# Mutating a minibinder against DinB

Our target was the damage-inducible protein DinB from Fulvivirga.

Target sequence: MKKHFKDLMKYNDWANQRVLITYEEHAIEDDHLLTLFSHLISAQIVWLNRIKDLPTSPFPIWEQYKLRELRTMTMESSTNWLNYMDEHQFDTFEEMIFYKNSEEKRFESTIREIVTHMVNHSTYHRGQIALALKAKNIEPPVTDFIAYRRLK

Starting binder sequence: MKEFGIYTQRIYEAYAKNPDEFYEYMKRRVKRKGLPFSKSEILFLVVFVEDNFDKFSDEQKEFLLSLLKKLL

Structure prediction before any mutation:
Amino acid sequence: MKKHFKDLMKYNDWANQRVLITYEEHAIEDDHLLTLFSHLISAQIVWLNRIKDLPTSPFPIWEQYKLRELRTMTMESSTNWLNYMDEHQFDTFEEMIFYKNSEEKRFESTIREIVTHMVNHSTYHRGQIALALKAKNIEPPVTDFIAYRRLK
Amino acid sequence: MKEFGIYTQRIYEAYAKNPDEFYEYMKRRVKRKGLPFSKSEILFLVVFVEDNFDKFSDEQKEFLLSLLKKLL
């Protein structure tokens, strides 16, 4: 189980980096494109901070970042997630995480559920990014999981 | 102050506005068994305590200094 989730996280990071590279190659300044990728990365940061019992309020999930900031945040988020996955034993993925949303409502989820959600959420928003890139006559990067696996 | 990346800088600023939350986090963090402090965590603790020392109560100062003594 740990190997599967670690591979899934490596896929997610690979896919995000392909989006980042595409944005950099086209010097993206479009507000909609920046907001979508900013939201994707902010959500990843917030979910790991919930697992690690760190503050989430510094990372409003809809704050827009500029491209240079997105580069830094993408690399930091990837490093922090992969380090977390390397540091944890298989059994900790069933550990329950207690957290609050922005409305102070309390929730609980296992680490396995959070990792699954985070990757699904990122995949969903990368689909929105691909559509928005195409609408601006920019060829979207290939970010399919199976394309990643063919490189292994 | 050492230049932090965007993520770490925002965490620092959040704790600087509410040092009691940093103190409470450190109390919980010390209790995390099997997870030794990383070099990055120790550096953050050193920088934060040095910069914000006057914001802590005597009890909080004693705890934070004792923790640093163990980690360094």
């Amino acid at each position: 189980m740990k190997k599967h989730f670690k591979d899934l996280m490596k896929y997610n990071d690979w896919a995000n980096q392909r989006v980042l590279i595409t944005y950099e190659e086209h010097a993206i300044e479009d507000d909609h494109l920046l907001t979508l990728f900013s939201h994707l990365i902010s959500a990843q940061i917030v979910w790991l901070n919930r697992i690690k019992d760190l503050p989430t309020s510094p990372f409003p999930i809809w704050e827009q970042y500029k491209l240079r900031e997105l580069r830094t945040m993408t690399m930091e988020s990837s490093t922090n997630w992969l380090n977390y996955m390397d540091e944890h034993q298989f059994d900790t993925f069933e550990e329950m995480i207690f957290y609050k949303n922005s409305e102070e409502k309390r929730f609980e989820s296992t680490i396995r559920e959070i990792v699954t959600h985070m990757v699904n959420h990122s995949t969903y928003h990368r689909g929105q990014i691909a559509l928005a890139l195409k609408a601006k006559n920019i060829e979207p990067p290939v970010t399919d999981f199976i394309a990643y696996r063919r490189l292994k | 102050m050492k230049e932090f990346g965007i993520y770490t800088q925002r965490i620092y600023e959040a704790y600087a506005k509410n040092p009691d939350e940093f103190y409470e986090y450190m109390k919980r963090r010390v209790k995390r068994k099997g997870l030794p402090f990383s070099k990055s965590e120790i550096l953050f603790l050193v920088v934060f305590v040095e910069d914000n020392f006057d914001k802590f109560s005597d009890e909080q100062k004693e705890f934070l200094l004792s923790l640093l003594k163990k980690l360094l």

Every structure here was computed rather than measured, so take each effect on binding as a prediction.

## Round 1: Y15->F

We began in the binder's first helix with Y15->F, at a tyrosine that rested against the target's P55. The predicted binding outlook was likely neutral, and the starting design remained the parent, the best design so far.

Phenylalanine kept that contact and also touched the target's L54. The hydroxyl probably contributed little.

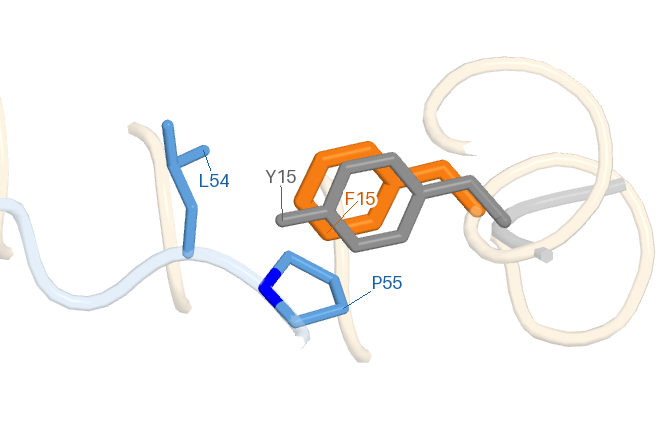
Y15->F, with the old side chain in gray, the new one in orange, and target residues L54 and P55 in blue. Throughout, dashed lines are the polar contacts of just the one model drawn; the description keeps to bonds found in a majority of the models.

## Round 2: Y7->S

Next came Y7->S, in the same helix. This tyrosine lay against the target's I45, N49 and F59, hydrogen-bonded to N49, and made a backbone hydrogen bond to E76. In the modelled complex, the variant bound less favorably than the parent, and it was dropped.

Serine touched the target's F59 and E76 and kept the backbone bond, but lost I45 and N49, while binder R10 stopped packing against target P58. A small polar side chain probably left this largely hydrophobic patch poorly covered.

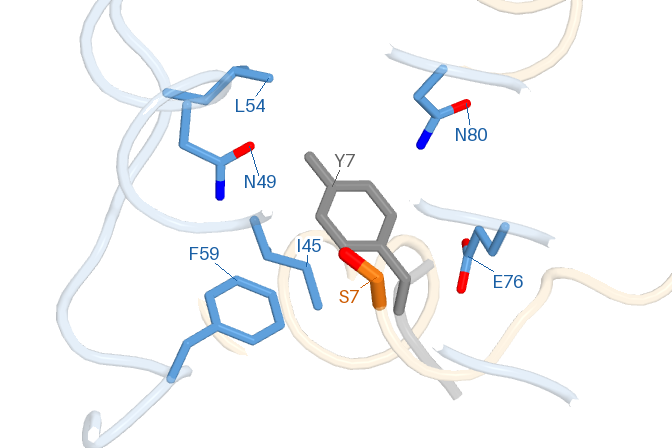
Y7->S among target residues I45, N49, F59 and E76.

## Round 3: I6->R

One position earlier, I6->R replaced an isoleucine that leaned on the target's E69 and M73. Computed affinity declined, so the parent stayed.

Arginine formed a salt bridge with target E69 and a backbone hydrogen bond to E76, but gave up M73. Binder R10 also lost its packing against target P58 and its hydrogen bond to Y65. The new charge pair apparently could not repay those losses.

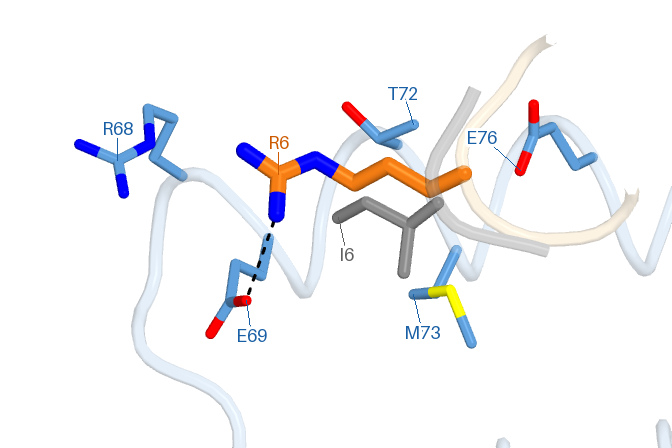
I6->R with target residues E69, T72, M73 and E76.

## Round 4: I11->F

I11->F put an aromatic ring in the first helix, where isoleucine met the target's P55 and F59. The predicted effect on binding was strongly negative, and the mutation was discarded.

The complex could not be modelled with confidence, leaving us no contacts to read. One possibility is that the ring was too bulky for the space.

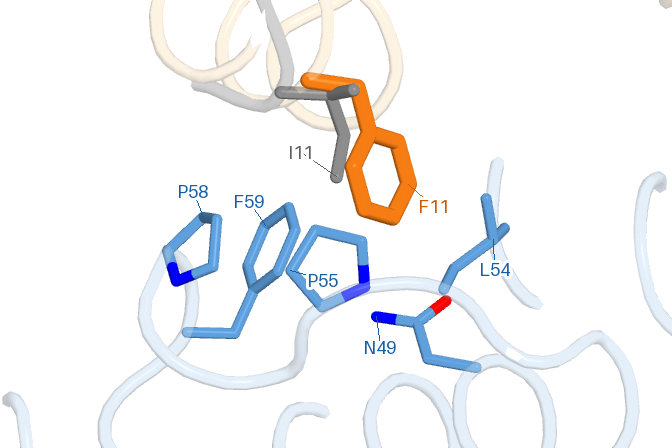
I11->F near target residues N49, L54, P55 and F59.

## Round 5: A14->Y

A helical turn further along, A14->Y replaced an alanine that only grazed the target's P58. In simulations of the complex, this variant was predicted to bind more favorably, and it became the new parent.

Tyrosine lay against the target's P55 and P58, and binder T8 gained a hydrogen bond to target E76. Aromatic rings sit well on prolines, so the gain plausibly came from covering a stretch of target loop that alanine could hardly reach.

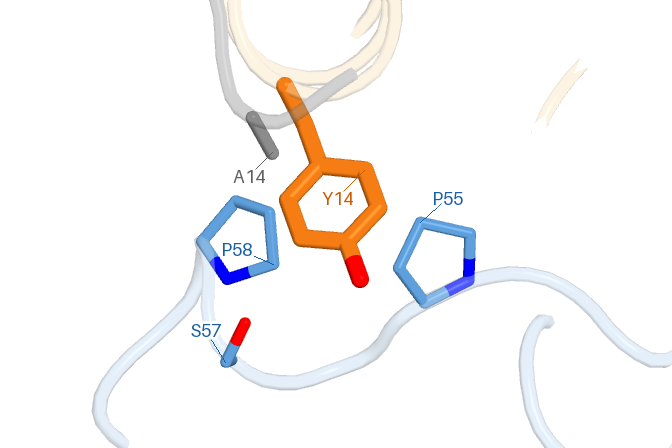
A14->Y beside target residues P55, S57 and P58.

## Round 6: L35->P

L35->P took us to a binder loop, where leucine touched the target's Y84 and E87. Computed affinity was on par with that of the parent, which we kept.

Proline contacted the target's E87 and H88, and binder R32 lost its hydrogen bond to the backbone of target I51. This loop seemed able to rearrange its contacts at little cost.

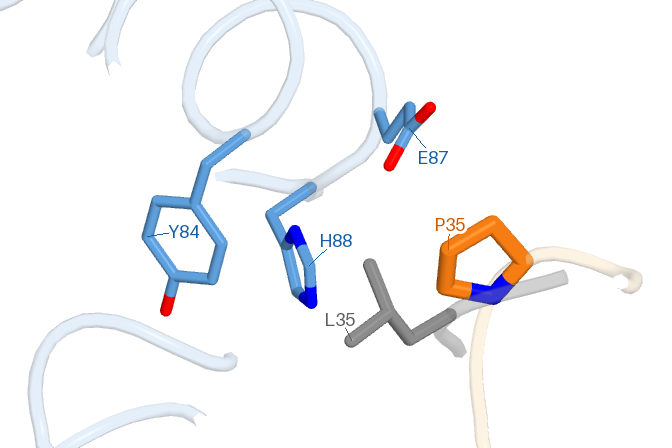
L35->P with target residues Y84, E87 and H88.

## Round 7: S38->E

Nearby, S38->E changed a loop serine that just brushed the target's E87. The modelled binding outlook was likely negative, and serine stayed.

Glutamate pressed against target E87, bringing negative charges together. Binder R32 again lost its bond to target I51, but that loss had been tolerated in the previous round, making repulsion the likelier explanation.

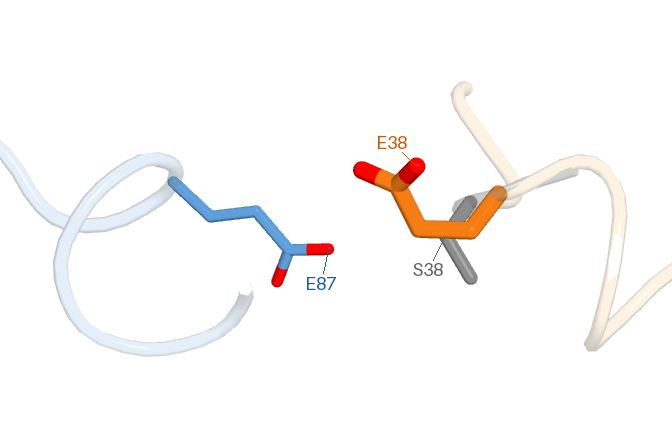
S38->E next to target residue E87.

## Round 8: R10->V

Back in the first helix, we came to R10->V. Arginine lay along the target's P58, F59 and Y65, formed a salt bridge with E63, and hydrogen-bonded to Y65 and the backbone of P58. The modelled variant bound far less favorably than the parent and was set aside.

Valine retained only the packing against target P58 and F59, although binder I6 picked up target T72. It was probably too short, surrendering Y65 and the polar interactions with little to offer in exchange.

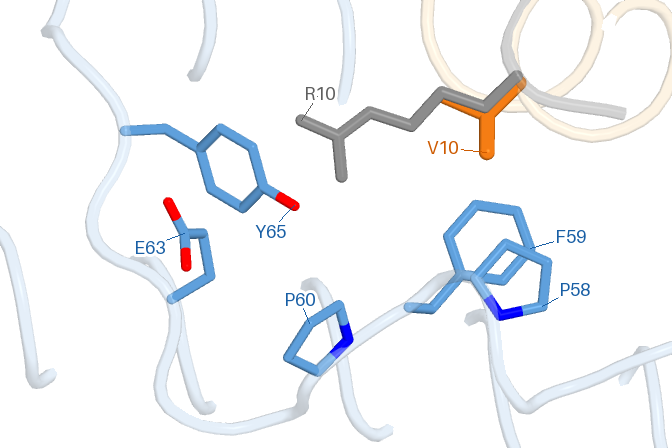
R10->V among target residues P58, F59, E63 and Y65.

## Round 9: Y15->F

Y15->F came up again, now with Y14 beside it in the binder. The original tyrosine still rested on the target's P55. In silico, predicted affinity roughly matched the parent's, and the mutation was not kept.

Phenylalanine again touched target L54 and P55. The new neighbor had apparently made the hydroxyl no more important.

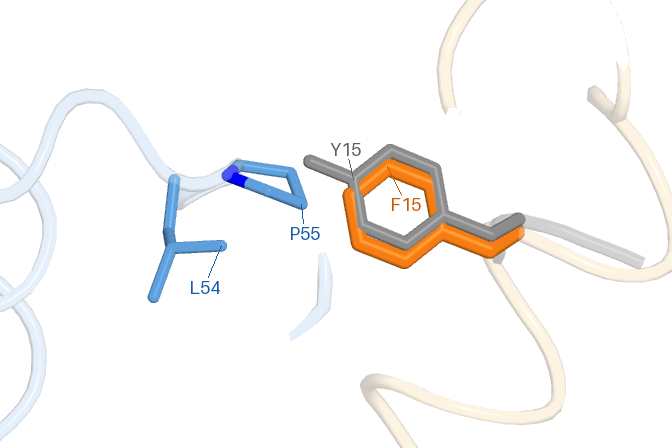
Y15->F beside target residues L54 and P55.

## Round 10: Y7->L

Y7->L replaced the tyrosine that now contacted the target's I45, N49, F59 and E76, with a hydrogen bond to N49 and a backbone one to E76. The predicted outlook for binding was likely positive, and L7 joined Y14 in the parent.

Leucine kept target I45, F59 and E76, including the backbone bond, and added M73 and S77. It gave up N49, while binder T8 lost its bond to target E76 and binder R10 its packing against target P58. Recall the serine here, which also lost N49. The comparison suggests that a well-fitting hydrophobic side chain mattered more than the tyrosine's hydrogen bond.

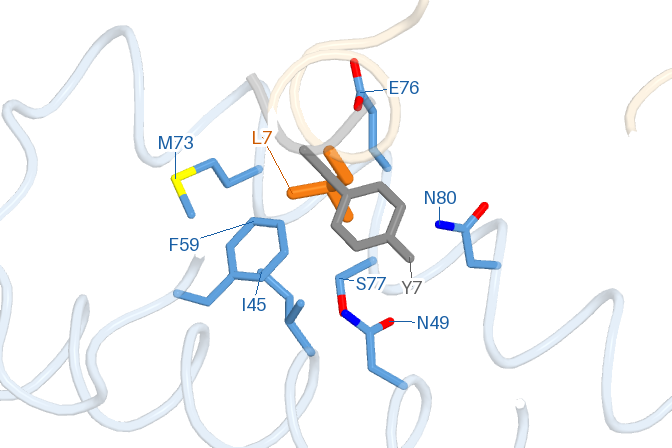
Y7->L among target residues I45, N49, F59, M73, E76 and S77.

## Round 11: Y15->F

With L7 in the binder, Y15->F was tried once more at the tyrosine touching the target's P55. In simulations, the variant was predicted to bind about as favorably as the parent, which stayed in place.

The ring met target L54 and P55, and binder T8 gained a backbone hydrogen bond to target E76. Across these different parents, either aromatic residue seemed to serve.

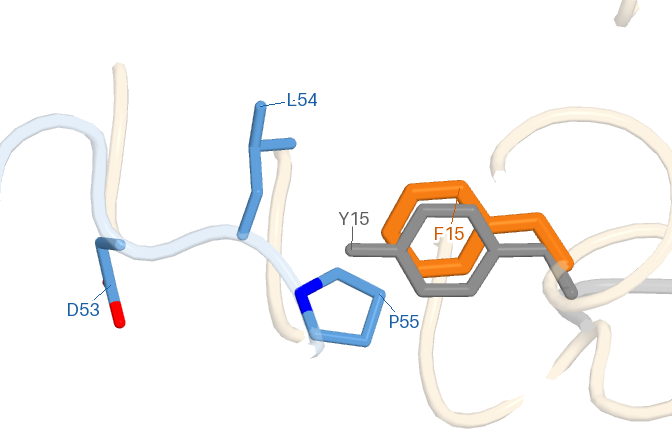
Y15->F with target residues D53, L54 and P55.

## Round 12: L45->A

L45->A shortened a leucine in the binder's third helix that had no consistent contact with the target. Computed affinity improved over the parent, and A45 was carried forward with L7 and Y14.

Alanine made no lasting contact either. Elsewhere, binder T8 gained backbone and side-chain hydrogen bonds to target E76, and binder L35 gained contact with target Y84. The binder may have settled differently, but contacts at the mutated position do not explain the result.

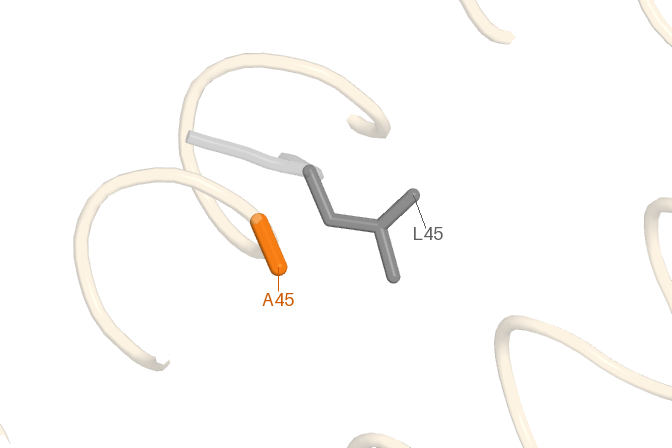
L45->A, with no target residue close enough to be drawn.

## Round 13: G5->K

Just ahead of the first helix, G5->K replaced a loop glycine that scarcely reached the target's E76. The predicted effect on binding was neutral, so glycine remained.

Lysine rested against target E76 without forming a salt bridge, and binder E41 came close to the similarly charged target E87. These changes may have cancelled, or both may have been minor.

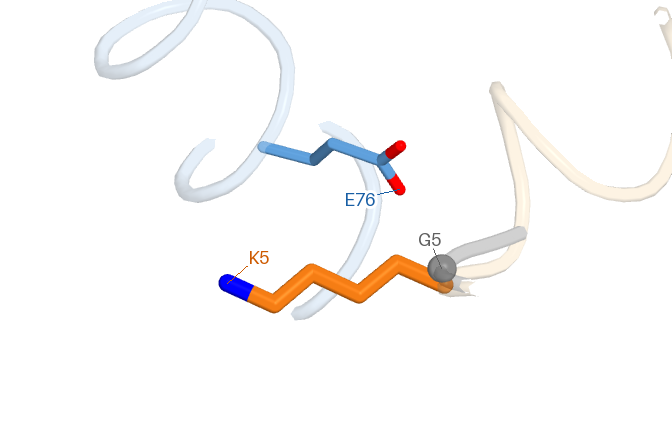
G5->K next to target residue E76.

## Round 14: I11->W

I11->W returned us to the isoleucine against the target's P55 and F59. In the modelled complex, this variant bound far less favorably than the parent, and it went no further.

Tryptophan kept both contacts and added target N49 and L54, so the contacts alone do not explain the drop. Taken with phenylalanine, it suggests that a large ring fitted poorly here, however much surface it touched.

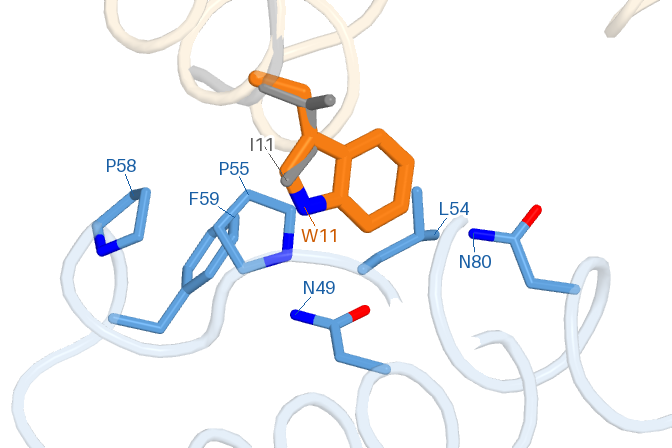
I11->W among target residues N49, L54, P55 and F59.

## Round 15: S38->T

S38->T added a methyl group to the loop serine that skimmed the target's E87. In silico, predicted affinity was level with the parent's, and we stayed with serine.

Threonine made fuller contact with target E87. Since an uncharged residue could sit there without apparent penalty, this supported the idea that glutamate's trouble had been its charge.

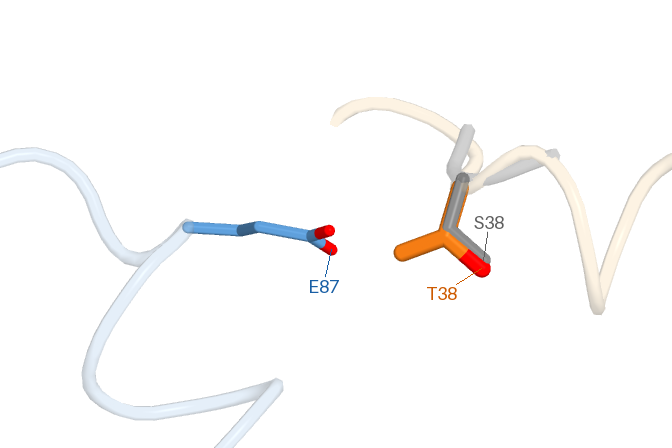
S38->T beside target residue E87.

## Round 16: G34->I

G34->I gave a branched side chain to a loop position that lightly touched the target's H88, Q89 and T92. The computed binding outlook was likely neutral, leaving the parent unchanged.

Isoleucine settled against target T92 and E95. Those polar partners probably offered little reward for added hydrophobic surface.

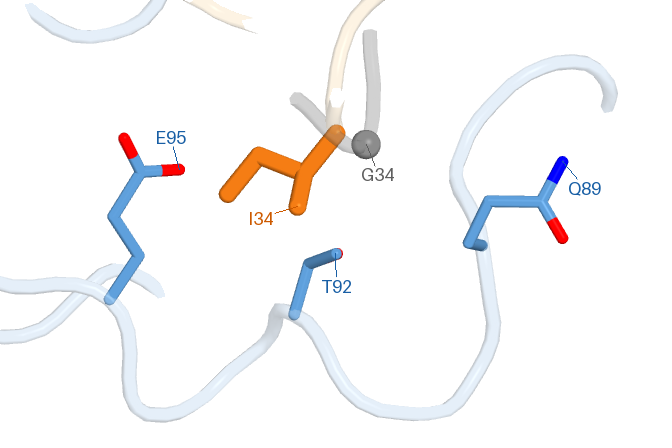
G34->I with target residues Q89, T92 and E95.

## Round 17: R10->W

R10->W replaced the arginine that lay against the target's F59 and Y65, paired with E63, and hydrogen-bonded to Y65 and the P58 backbone. In simulations, the variant was predicted to bind about as favorably as the parent, and arginine was retained.

Tryptophan lost the salt bridge and hydrogen bonds, but covered target F59, Y65 and M73. Unlike valine, it reached Y65, and its broad nonpolar face plausibly made up for the missing polar interactions.

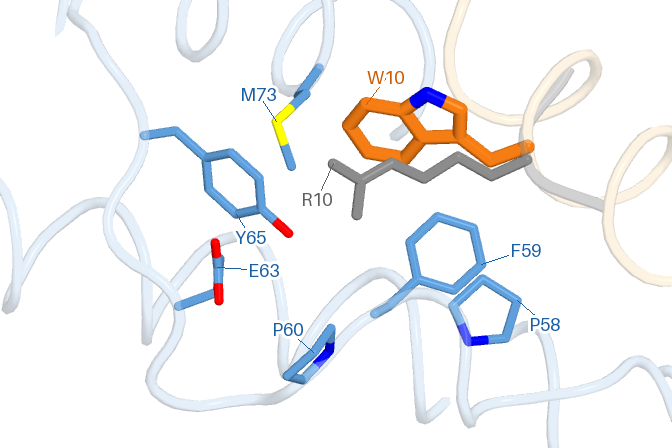
R10->W among target residues P58, F59, E63, Y65 and M73.

## Round 18: I11->V

I11->V trimmed a carbon from the isoleucine contacting the target's P55 and F59. Computed affinity was comparable to the parent's, and the mutation was not adopted.

Valine held both contacts, though binder L35 lost touch with target Y84. A slightly smaller branched hydrophobic residue appeared to be enough.

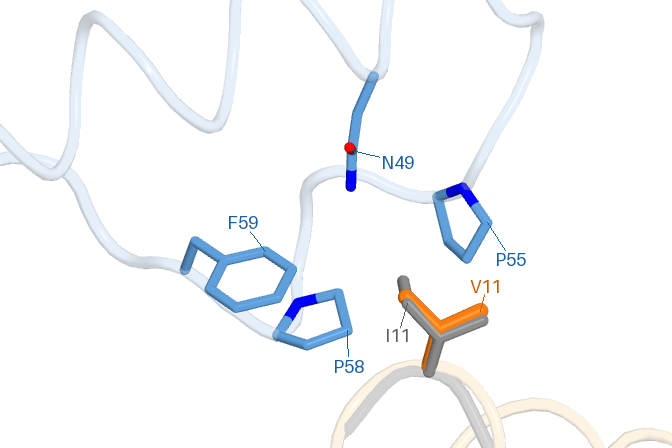
I11->V near target residues N49, P55, P58 and F59.

## Round 19: I11->S

I11->S put a small polar residue in place of that same isoleucine against the target's P55 and F59. The predicted binding outlook was strongly negative, and the parent stood.

Serine lost target P55 and only grazed F59. It probably lacked the nonpolar bulk needed to span them.

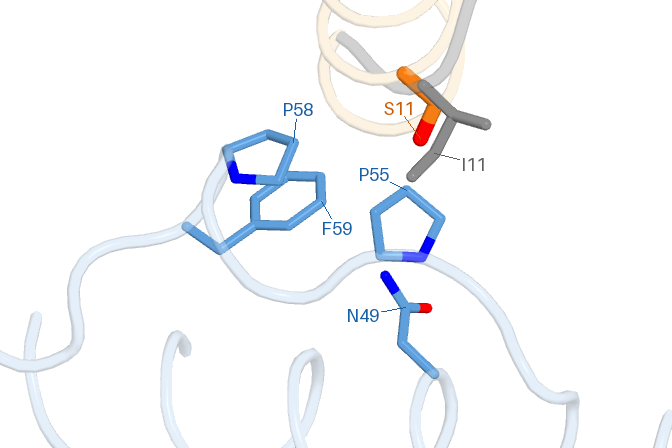
I11->S near target residues N49, P55, P58 and F59.

## What this target wants from a binder

The best design carried Y7->L, A14->Y and L45->A. It was predicted to bind far better than the starting design, and its interface was modelled with confidence.

Final binder sequence: MKEFGILTQRIYEYYAKNPDEFYEYMKRRVKRKGLPFSKSEILFAVVFVEDNFDKFSDEQKEFLLSLLKKLL

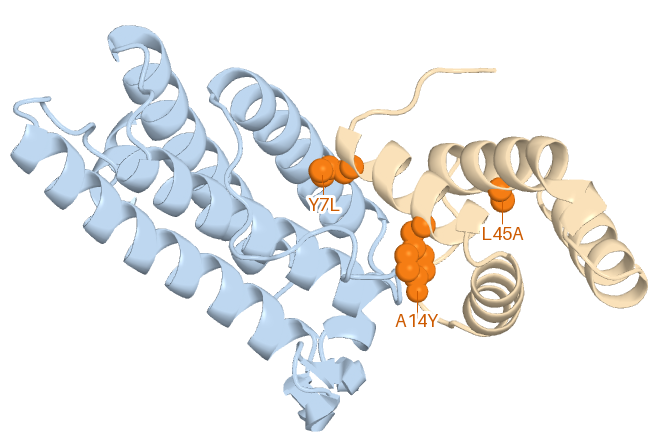
The whole final complex, with the target in pale blue, the binder in pale orange, and side chains that differ from the start as orange spheres.

So what should you take away? The predictions favored an interface carried by the binder's first helix. At position 7 they preferred leucine, against the target's I45, F59 and M73, over tyrosine, and tyrosine over serine. Position 11 called for isoleucine or valine against target P55 and F59, with heavy penalties for large rings and for serine. Tyrosine at 14 covered the target's P55 and P58, while either tyrosine or phenylalanine served at 15.

At binder position 10, the predictions favored a side chain long enough to reach target Y65, whether arginine or tryptophan, and strongly disfavored valine. At position 6 they preferred isoleucine to arginine. In the final model, binder residues 6 through 8 also made backbone hydrogen bonds to target E76.

Beyond that helix, binder Y25 rested on target D53 and L54, and binder R28, R32 and E41 formed salt bridges with target D53, E95 and K52, respectively, though none was tested by mutation. Alanine was favored over leucine at binder position 45, presumably through an indirect effect. The binder's loops tolerated most of the mutations tried, but the predictions favored keeping negative charge off position 38, beside the target's E87.